Mutating a nanobody against a Streptomyces BsuPI domain protein

The target was an intracellular proteinase inhibitor BsuPI domain-containing protein from Streptomyces.

Target sequence, possibly a single domain: MKLSLRSVRNNYSPGQTPAFELTARNTSKSDCEIDLGPKRAVLTITPAEGDDAYWSSDDCVEGAGSLRYRVAAGSGITYTVKWDRGPSAPECGTPPAGSAKAGTYLVEAKAAGFEKVRTSFVLKSD

Starting nanobody, numbered sequentially like the target: EVQLVESGGGLVQPGGSLTLSCAASGSVSSSKIMAWYRQAPGKKRELVAGIKGGIGMVYADSVKGRFTISRDNAKNSVYLQMNSLRAEDTAVYYCAVLDDYLGDADHWGQGTLVTVSS

A model of the two together, with the target as the first chain:
Amino acid sequence: MKLSLRSVRNNYSPGQTPAFELTARNTSKSDCEIDLGPKRAVLTITPAEGDDAYWSSDDCVEGAGSLRYRVAAGSGITYTVKWDRGPSAPECGTPPAGSAKAGTYLVEAKAAGFEKVRTSFVLKSD
Amino acid sequence: EVQLVESGGGLVQPGGSLTLSCAASGSVSSSKIMAWYRQAPGKKRELVAGIKGGIGMVYADSVKGRFTISRDNAKNSVYLQMNSLRAEDTAVYYCAVLDDYLGDADHWGQGTLVTVSS
């Protein structure tokens, strides 16, 4: 199983919704199971000039936070996540007010059994 | 009991487009997956695309970039926009409601046939 992450666009104008594709590809000879749920394949969005995540997919999740899938040998699946530019807080806490400012951000995916993958994107001003 | 009704299937030429619709007879929780599966003659039923309210969409590798799933929770409906259709997309397409992609679905529709042929 190989994991990759891309941003659908390198740059997002203010009216565009950021979206990220997490792709799992099974390069082995046998079927594999993977969990791409927001608590199992955790995505974080961090301003390039900051240390703290602005948004995390596992902060406020309805249900068990898992989405299990069987990937056939030689096949792949892509999980697409849209982000509303809003911050998040752990355990469905109250996040800071406002939305993400223009600038460069990193989106990062961490899942057990895989090396961490990341990519960057830009939120454009006007 | 929730019933799922698919529509929008038909005959289309390669490279063409179709939009499939699936309406549920009652409310479907946003925490449930609504998904499209397909089954060609002599083949296993396979996941095409799925959407769980509020967090994201899943696409099989074979349809990524060509198909788009969307969901309207107010109408208890899910849609599949199919573009750049190929002969290998010919199948009966089923709507489903489920907790995860490994388990059995809570509900299945009766299916709608899509035929891609010149």
């Amino acid at each position: 199983m190989k994991l990759s992450l891309r941003s659908v666009r390198n740059n997002y104008s203010p009216g565009q919704t950021p979206a990220f594709e997490l792709t799992a590809r099974n390069t082995s000879k046998s079927d594999c199971e993977i969990d791409l749920g927001p608590k199992r394949a955790v995505l974080t969005i961090t301003p390039a000039e900051g240390d703290d995540a602005y948004w995390s997919s596992d902060d406020c999740v309805e249900g068990a936070g898992s989405l299990r899938y069987r990937v056939a040998a030689g096949s792949g699946i892509t999980y697409t996540v849209k982000w509303d530019r809003g911050p998040s807080a752990p355990e469905c806490g109250t996040p800071p007010a406002g939305s993400a400012k223009a600038g460069t951000y990193l989106v990062e995916a961490k899942a057990a059994g895989f090396e961490k993958v990341r990519t960057s994107f830009v939120l454009k001003s006007d | 009991e929730v019933q799922l009704v698919e529509s929008g299937g038909g005959l289309v030429q390669p490279g063409g487009s179709l939009t499939l619709s699936c309406a549920a007879s009652g409310s479907v929780s946003s925490s449930k997956i609504m998904a499209w599966y397909r089954q060609a003659p002599g083949k296993k039923r396979e996941l095409v695309a799925g959407i769980k309210g509020g967090i994201g969409m899943v696409y099989a590798d074979s349809v990524k970039g060509r198909f788009t799933i969307s969901r309207d929770n107010a109408k208890n409906s899910v849609y599949l926009q199919m573009n750049s259709l190929r002969a290998e997309d010919t199948a009966v397409y089923y709507c489903a409601v489920l907790d995860d992609y490994l388990g059995d679905a809570d509900h299945w529709g009766q299916g709608t046939l899509v035929t891609v042929s010149s």

All structures and binding effects described here were predicted by computer, and none was measured in a laboratory.

The first mutant changed S to F at position 31, in the nanobody's CDR1, and left predicted binding about the same. Serine had made no consistent contact, whereas phenylalanine lay against the target's E62 and G63. This polar loop probably offered an aromatic ring little hydrophobic surface. The starting sequence remained the working design.

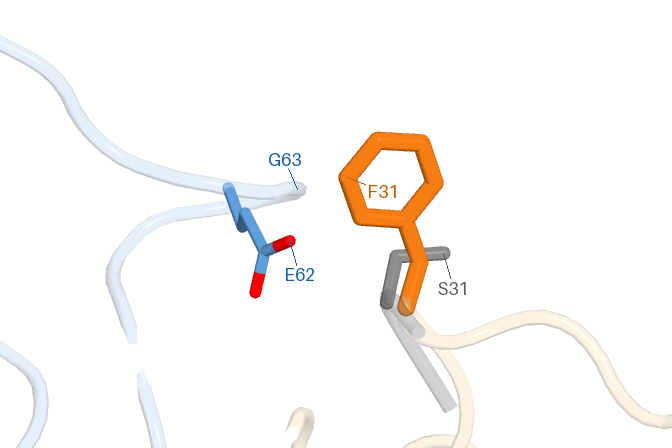
S to F at position 31, with the old side chain in gray, the new one in orange and target residues E62 and G63 in blue. Only one of the repeated predictions is pictured each time, with dashes for its possible hydrogen bonds; some don't hold up in repeat predictions, and the text doesn't count them.

Combining K to P at position 52, I to G at position 55 and D to E at position 104 brought neither a predicted gain nor a loss. In CDR2, proline exchanged lysine's glancing contacts with target E62 and S66 for one with L67, and glycine gave up isoleucine's contact with target P38. Position 104, in CDR3, engaged nothing steadily in either form. The P38 contact appeared dispensable in this combination, which was not kept.

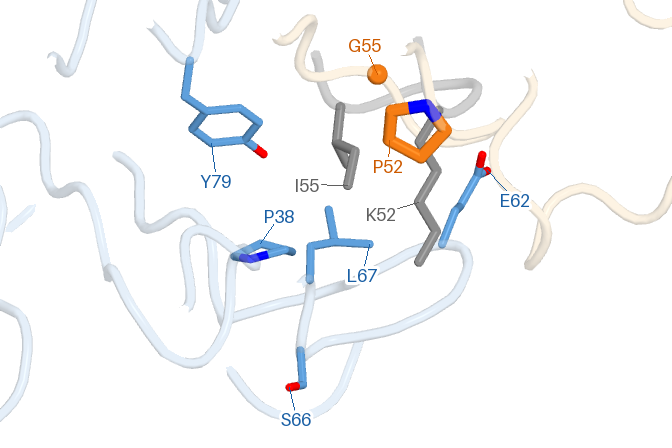
I to G at position 55 and K to P at position 52, with target P38, E62, S66 and L67.

I to G at position 55, paired with Y to W at position 101, was predicted to weaken binding. The nanobody's Y101 had rested against target Y69 and shared a backbone hydrogen bond with target R68. The mutant could not be placed reliably, so its contacts were unknown. Since G55 had been tolerated in another combination, the bulkier tryptophan was the likelier cause, though it was not tested alone.

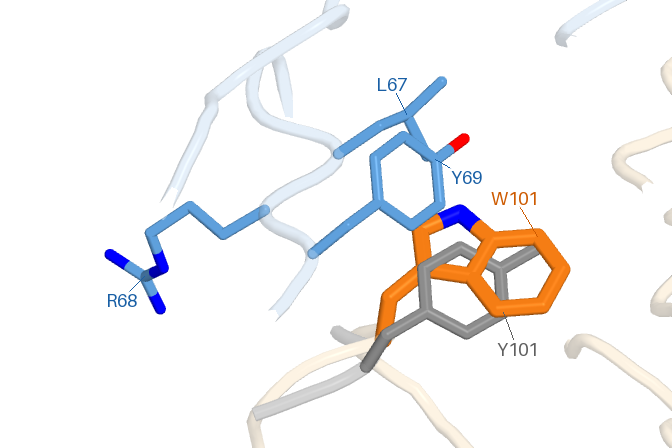
Y to W at position 101, with target L67, R68 and Y69.

Changing S to Y at position 30, Y to H at position 59 and L to G at position 102 gave a predicted loss. Originally, S30 had hydrogen-bonded to target E62, Y59 had paired its backbone with target T78, and L102 had covered target E33, R68, Y69 and R70. Glycine has no side chain to cover that patch, but with no dependable model of the complex the loss could not be assigned to one mutation.

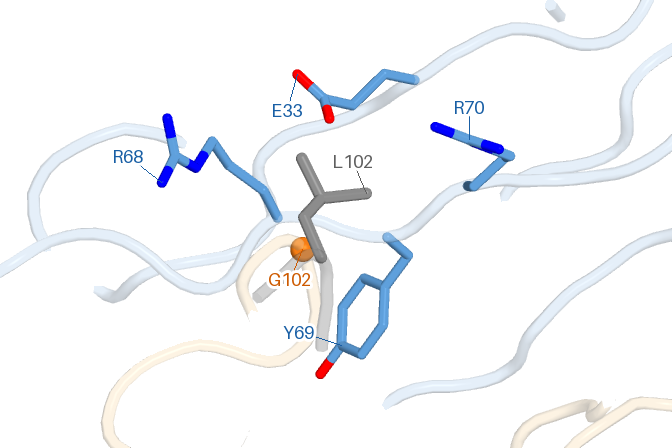
L to G at position 102, with target E33, R68, Y69 and R70.

A mutant carrying S to G at position 30, V to I at position 58 and L to K at position 102 was predicted to weaken binding. Its placement on the target was uncertain. Glycine lacked the hydroxyl that had served target E62, and isoleucine added bulk where valine had met target I77 and Y79. Lysine may also have been repelled by target R68 and R70, despite the nearby E33.

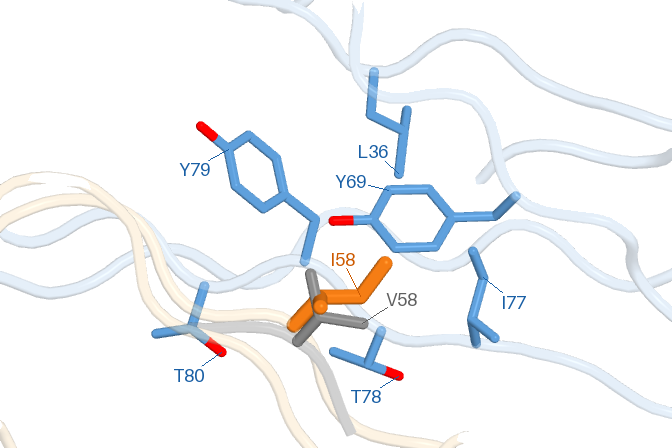
V to I at position 58, with target L36, Y69, I77 and Y79.

I to D at position 33, V to T at position 58 and Y to A at position 101 together produced a predicted loss. No trustworthy bound arrangement emerged. The old side chains had supplied nonpolar surface to the target, I33 to L67, V58 to I77 and Y79, and Y101 to Y69. Charged, polar or shortened replacements plausibly suited those partners less well.

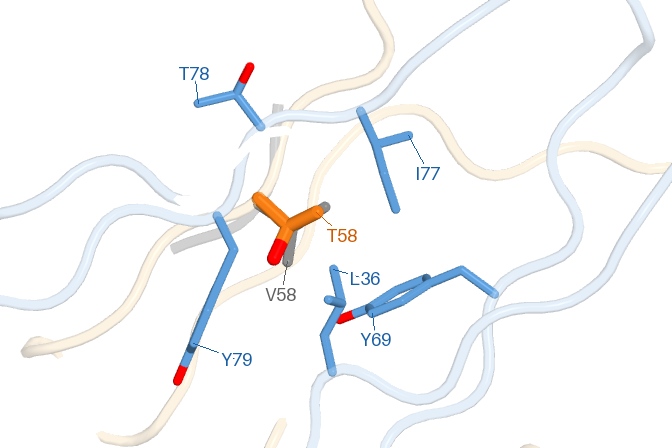
V to T at position 58, with target L36, Y69, I77 and Y79.

With I to L at position 55, M to L at position 57 and V to L at position 58, predicted binding was essentially unchanged. Position 55 left target P38 to lie against K82 and bond with its backbone. Position 57 held on to target T80 but lost K82, and position 58 shifted from target I77 and Y79 to Y69. These exchanges seemed to balance, and none was retained.

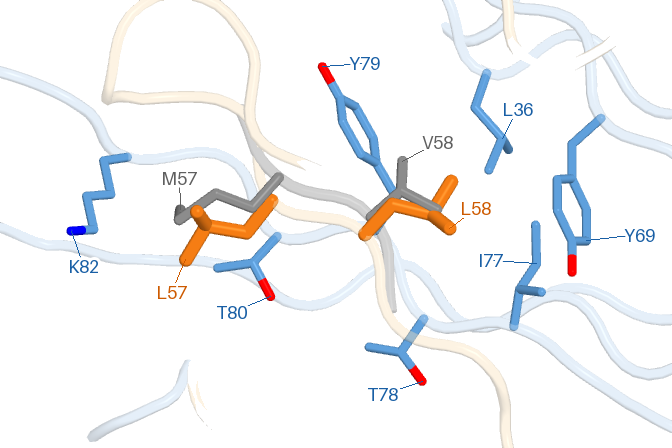
M to L at position 57 and V to L at position 58, with target Y69, I77, Y79, T80 and K82.

On its own, S to K at position 30 made little predicted difference. Serine's hydrogen bond to target E62 gave way to a marginal contact. Although the charges were complementary, lysine formed no salt bridge, and the original bond appeared to contribute little.

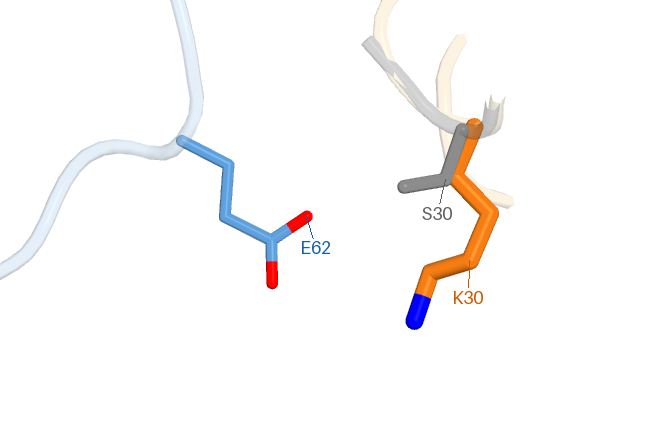
S to K at position 30, with target E62.

Predicted binding held level after M to S at position 57. Serine lost methionine's packing against target T80 and K82 but preserved the backbone hydrogen bond with T80. Such pairing with a target strand needs no particular side chain, which may explain the tolerance. The working design was still the starting sequence.

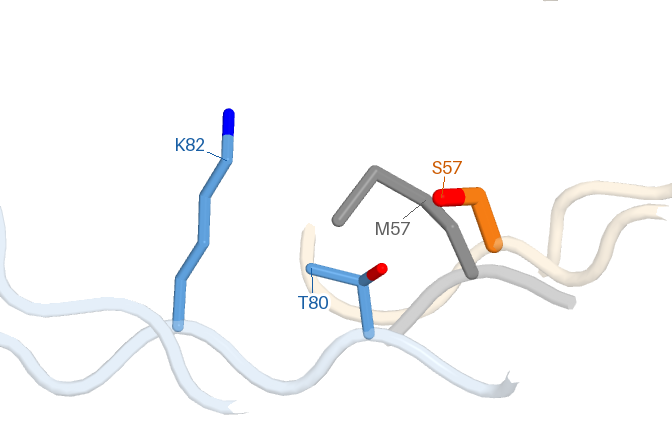
M to S at position 57, with target T80 and K82.

G to Y at position 56, together with L to I at position 102, was predicted to strengthen binding. Glycine had only grazed target Y79 and T80, whereas tyrosine settled against P38, Y79 and V81, a largely nonpolar surface suited to a ring. Isoleucine kept leucine's contacts with target E33, R68 and Y69, but not R70. Elsewhere, the nanobody's K52 and I55 gained hydrogen bonds to the target backbone at A64 and K82, while its D61 lost one to G76. The new ring offered the readiest explanation, although this mutant did not separate the two mutations. Both entered the working design.

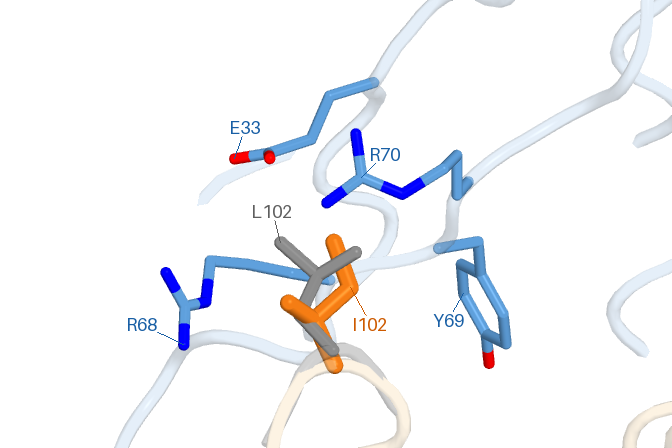
L to I at position 102, with target E33, R68, Y69 and R70.

D to E at position 100 led to a predicted loss. Aspartate had held target R68 through a salt bridge, close packing and a hydrogen bond to its backbone, but glutamate scarcely met it. The nanobody also lost K52's bond to target A64 and I55's packing against target K82. Because the charge was unchanged, the extra methylene group probably spoiled the geometry. D100 stayed.

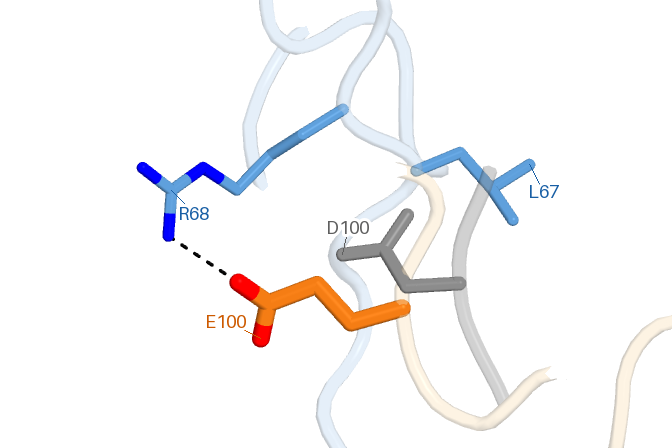
D to E at position 100, with target L67 and R68.

The combination of K to Y at position 52, I to Q at position 55 and G to E at position 103 yielded a predicted gain. Tyrosine kept lysine's contact with target L67, added P38, and bonded to the backbone of E62 in place of A64. Glutamine retained the backbone pairing with target K82 and replaced isoleucine's packing there with a further hydrogen bond. Glutamate formed a salt bridge with target R68 where glycine had had no regular partner. Any of these could have helped, and all three were carried forward.

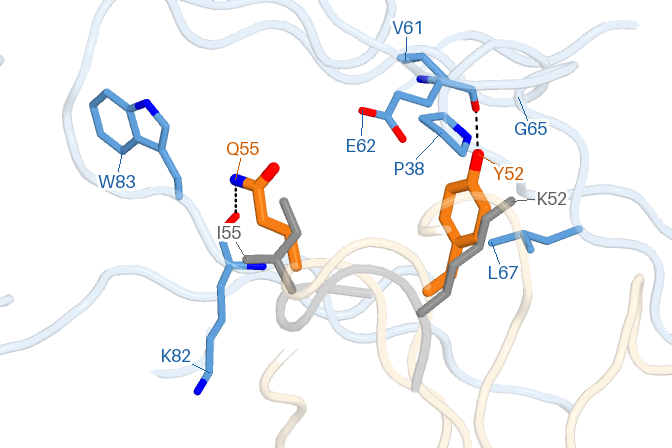
K to Y at position 52 and I to Q at position 55, with target P38, E62, L67 and K82.

S to N at position 30 with Y to D at position 59 had no clear predicted effect. Asparagine lost serine's hydrogen bond to target E62. Aspartate paired its backbone with target T78, where tyrosine by now only skimmed T78 and T80. The two effects may have been small or may have cancelled, and the working design was left alone.

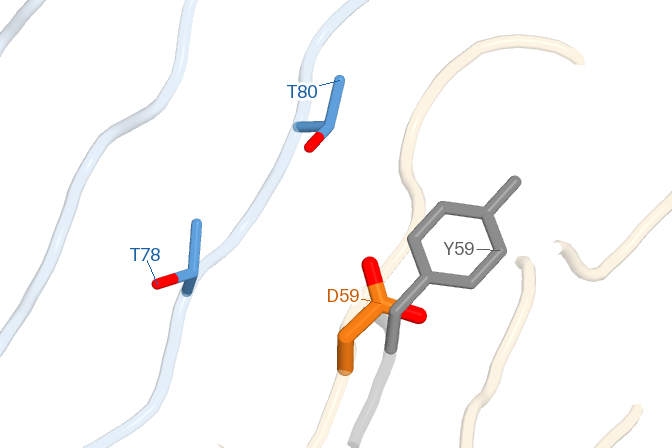
Y to D at position 59, with target T78 and T80.

Q to G at position 55, I to L at position 102 and D to E at position 104 were together predicted to weaken binding greatly. Glycine lost the hydrogen bonds to target K82, and position 104 remained unengaged. CDR3 appeared to slip along the target: backbone bonding with target R68 passed from the nanobody's Y101 to D100 and L102, and the leucine now lay against target L67 and Y69. The nanobody's Y52 also lost target L67. Leucine had occupied the original patch in the starting design, so the rearrangement probably depended on the surrounding mutations.

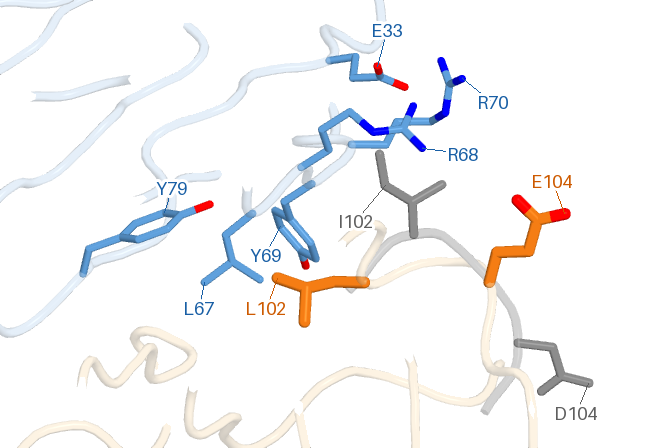
I to L at position 102 and D to E at position 104, with target E33, L67, R68, Y69 and R70.

Introducing Y to I at position 52, E to P at position 103 and A to S at position 105 resulted in a predicted loss. Isoleucine still reached target L67, but neither P38 nor the E62 backbone. Proline removed the salt bridge with target R68, and position 105 made no lasting contact before or after. Among other shifts, the nanobody's Y56 lost target P38 and L67, suggesting that the two tyrosines had supported each other.

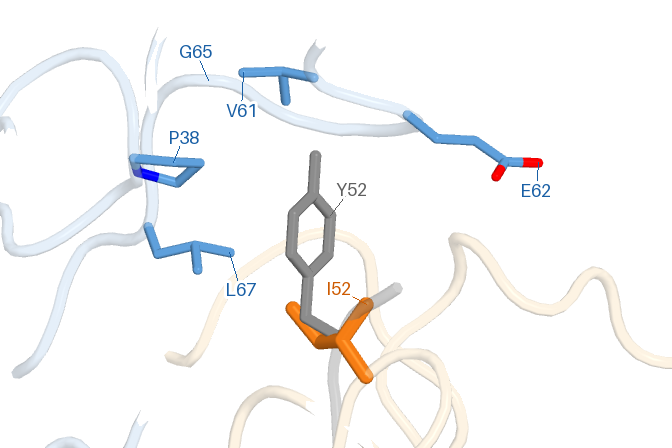
Y to I at position 52, with target P38, E62 and L67.

Y to R at position 52, combined with Q to G at position 55, was predicted to weaken binding. Arginine bonded to the target backbone at E62 and A64 and touched G63 and L67, but missed P38. Glycine kept the backbone pairing with target K82 without glutamine's additional bond, and the nanobody's I102 lost target R70. The added loop contacts apparently did not make up for these losses.

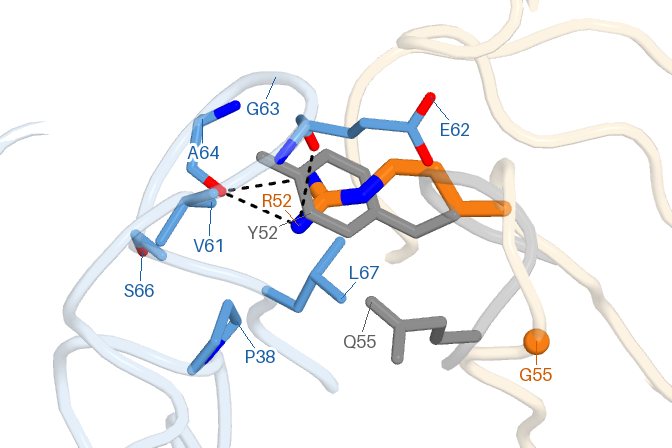
Y to R at position 52 and Q to G at position 55, with target P38, E62, G63, A64 and L67.

Reverting Y to G at position 56 caused a large predicted loss. The ring had been seated against target P38, L67 and V81, while glycine only brushed Y79 and T80. This single mutation isolated the importance of Y56 in the working design, most likely as a cover for that hydrophobic patch. The tyrosine was kept.

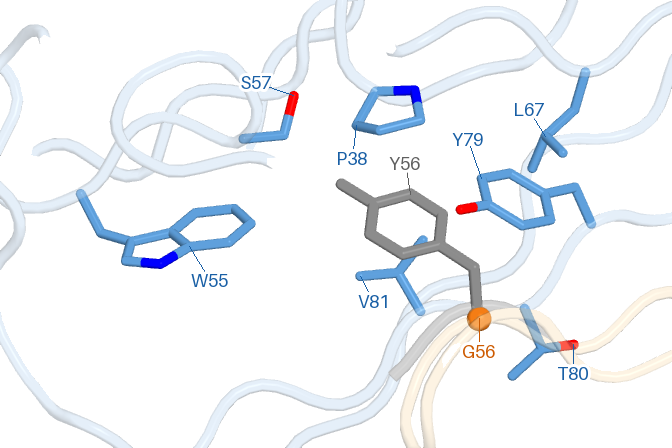
Y to G at position 56, with target P38, L67, Y79, T80 and V81.

M to Y at position 57 gave a predicted gain and joined the working design. Tyrosine preserved the backbone hydrogen bond with target T80 and the contact with K82, but no longer packed against T80. A flat ring can lie favorably along the carbon chain of a lysine, yet the contacts alone did not explain the improvement.

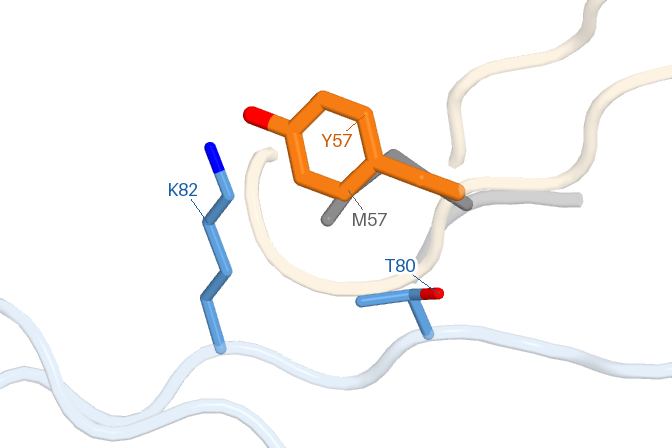
M to Y at position 57, with target T80 and K82.

That mutant was the best design overall, with a large predicted gain over the start and a confidently modelled interface. Its new residues were Y52, Q55, Y56 and Y57 in CDR2, and I102 and E103 in CDR3.

Final sequence: EVQLVESGGGLVQPGGSLTLSCAASGSVSSSKIMAWYRQAPGKKRELVAGIYGGQYYVYADSVKGRFTISRDNAKNSVYLQMNSLRAEDTAVYYCAVLDDYIEDADHWGQGTLVTVSS

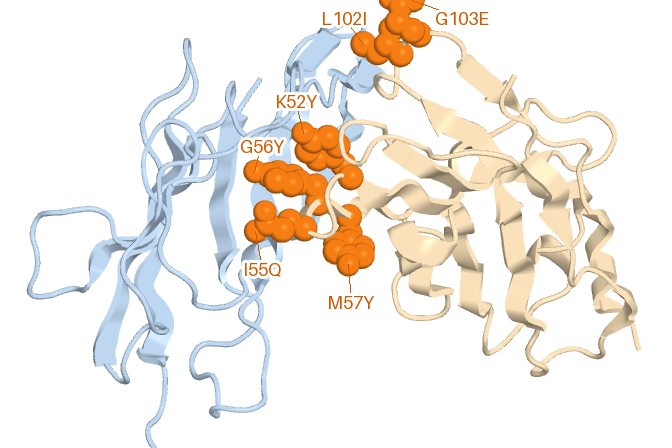
The whole final complex, with the target in pale blue, the nanobody in pale orange and side chains that differ from the start as orange spheres.

Against this target, the predictions favored an aromatic CDR2. The clearest case was Y56 on the hydrophobic patch of target P38, L67 and V81. The nanobody's Y52 shared that patch while bonding to the E62 backbone, and its Q55 and Y57 paired with the target backbone at K82 and T80. In CDR3, the predictions favored acidic residues around target R68, with the short aspartate at position 100 and a glutamate at 103, beside a tyrosine at 101 and a branched hydrophobic residue at 102 against target Y69. Support for positions 56, 57 and 100 came from single mutations, and for the rest only from combinations.

The predictions disfavored removing the ring at position 56 or lengthening the acid at 100. Less directly, they argued against replacing Y52 or Y101, putting glycine or lysine at 102, reducing Q55 to glycine, or making I33 and V58 polar. The substitutions tried at positions 30 and 31, beside the target's E62 loop, offered no predicted benefit.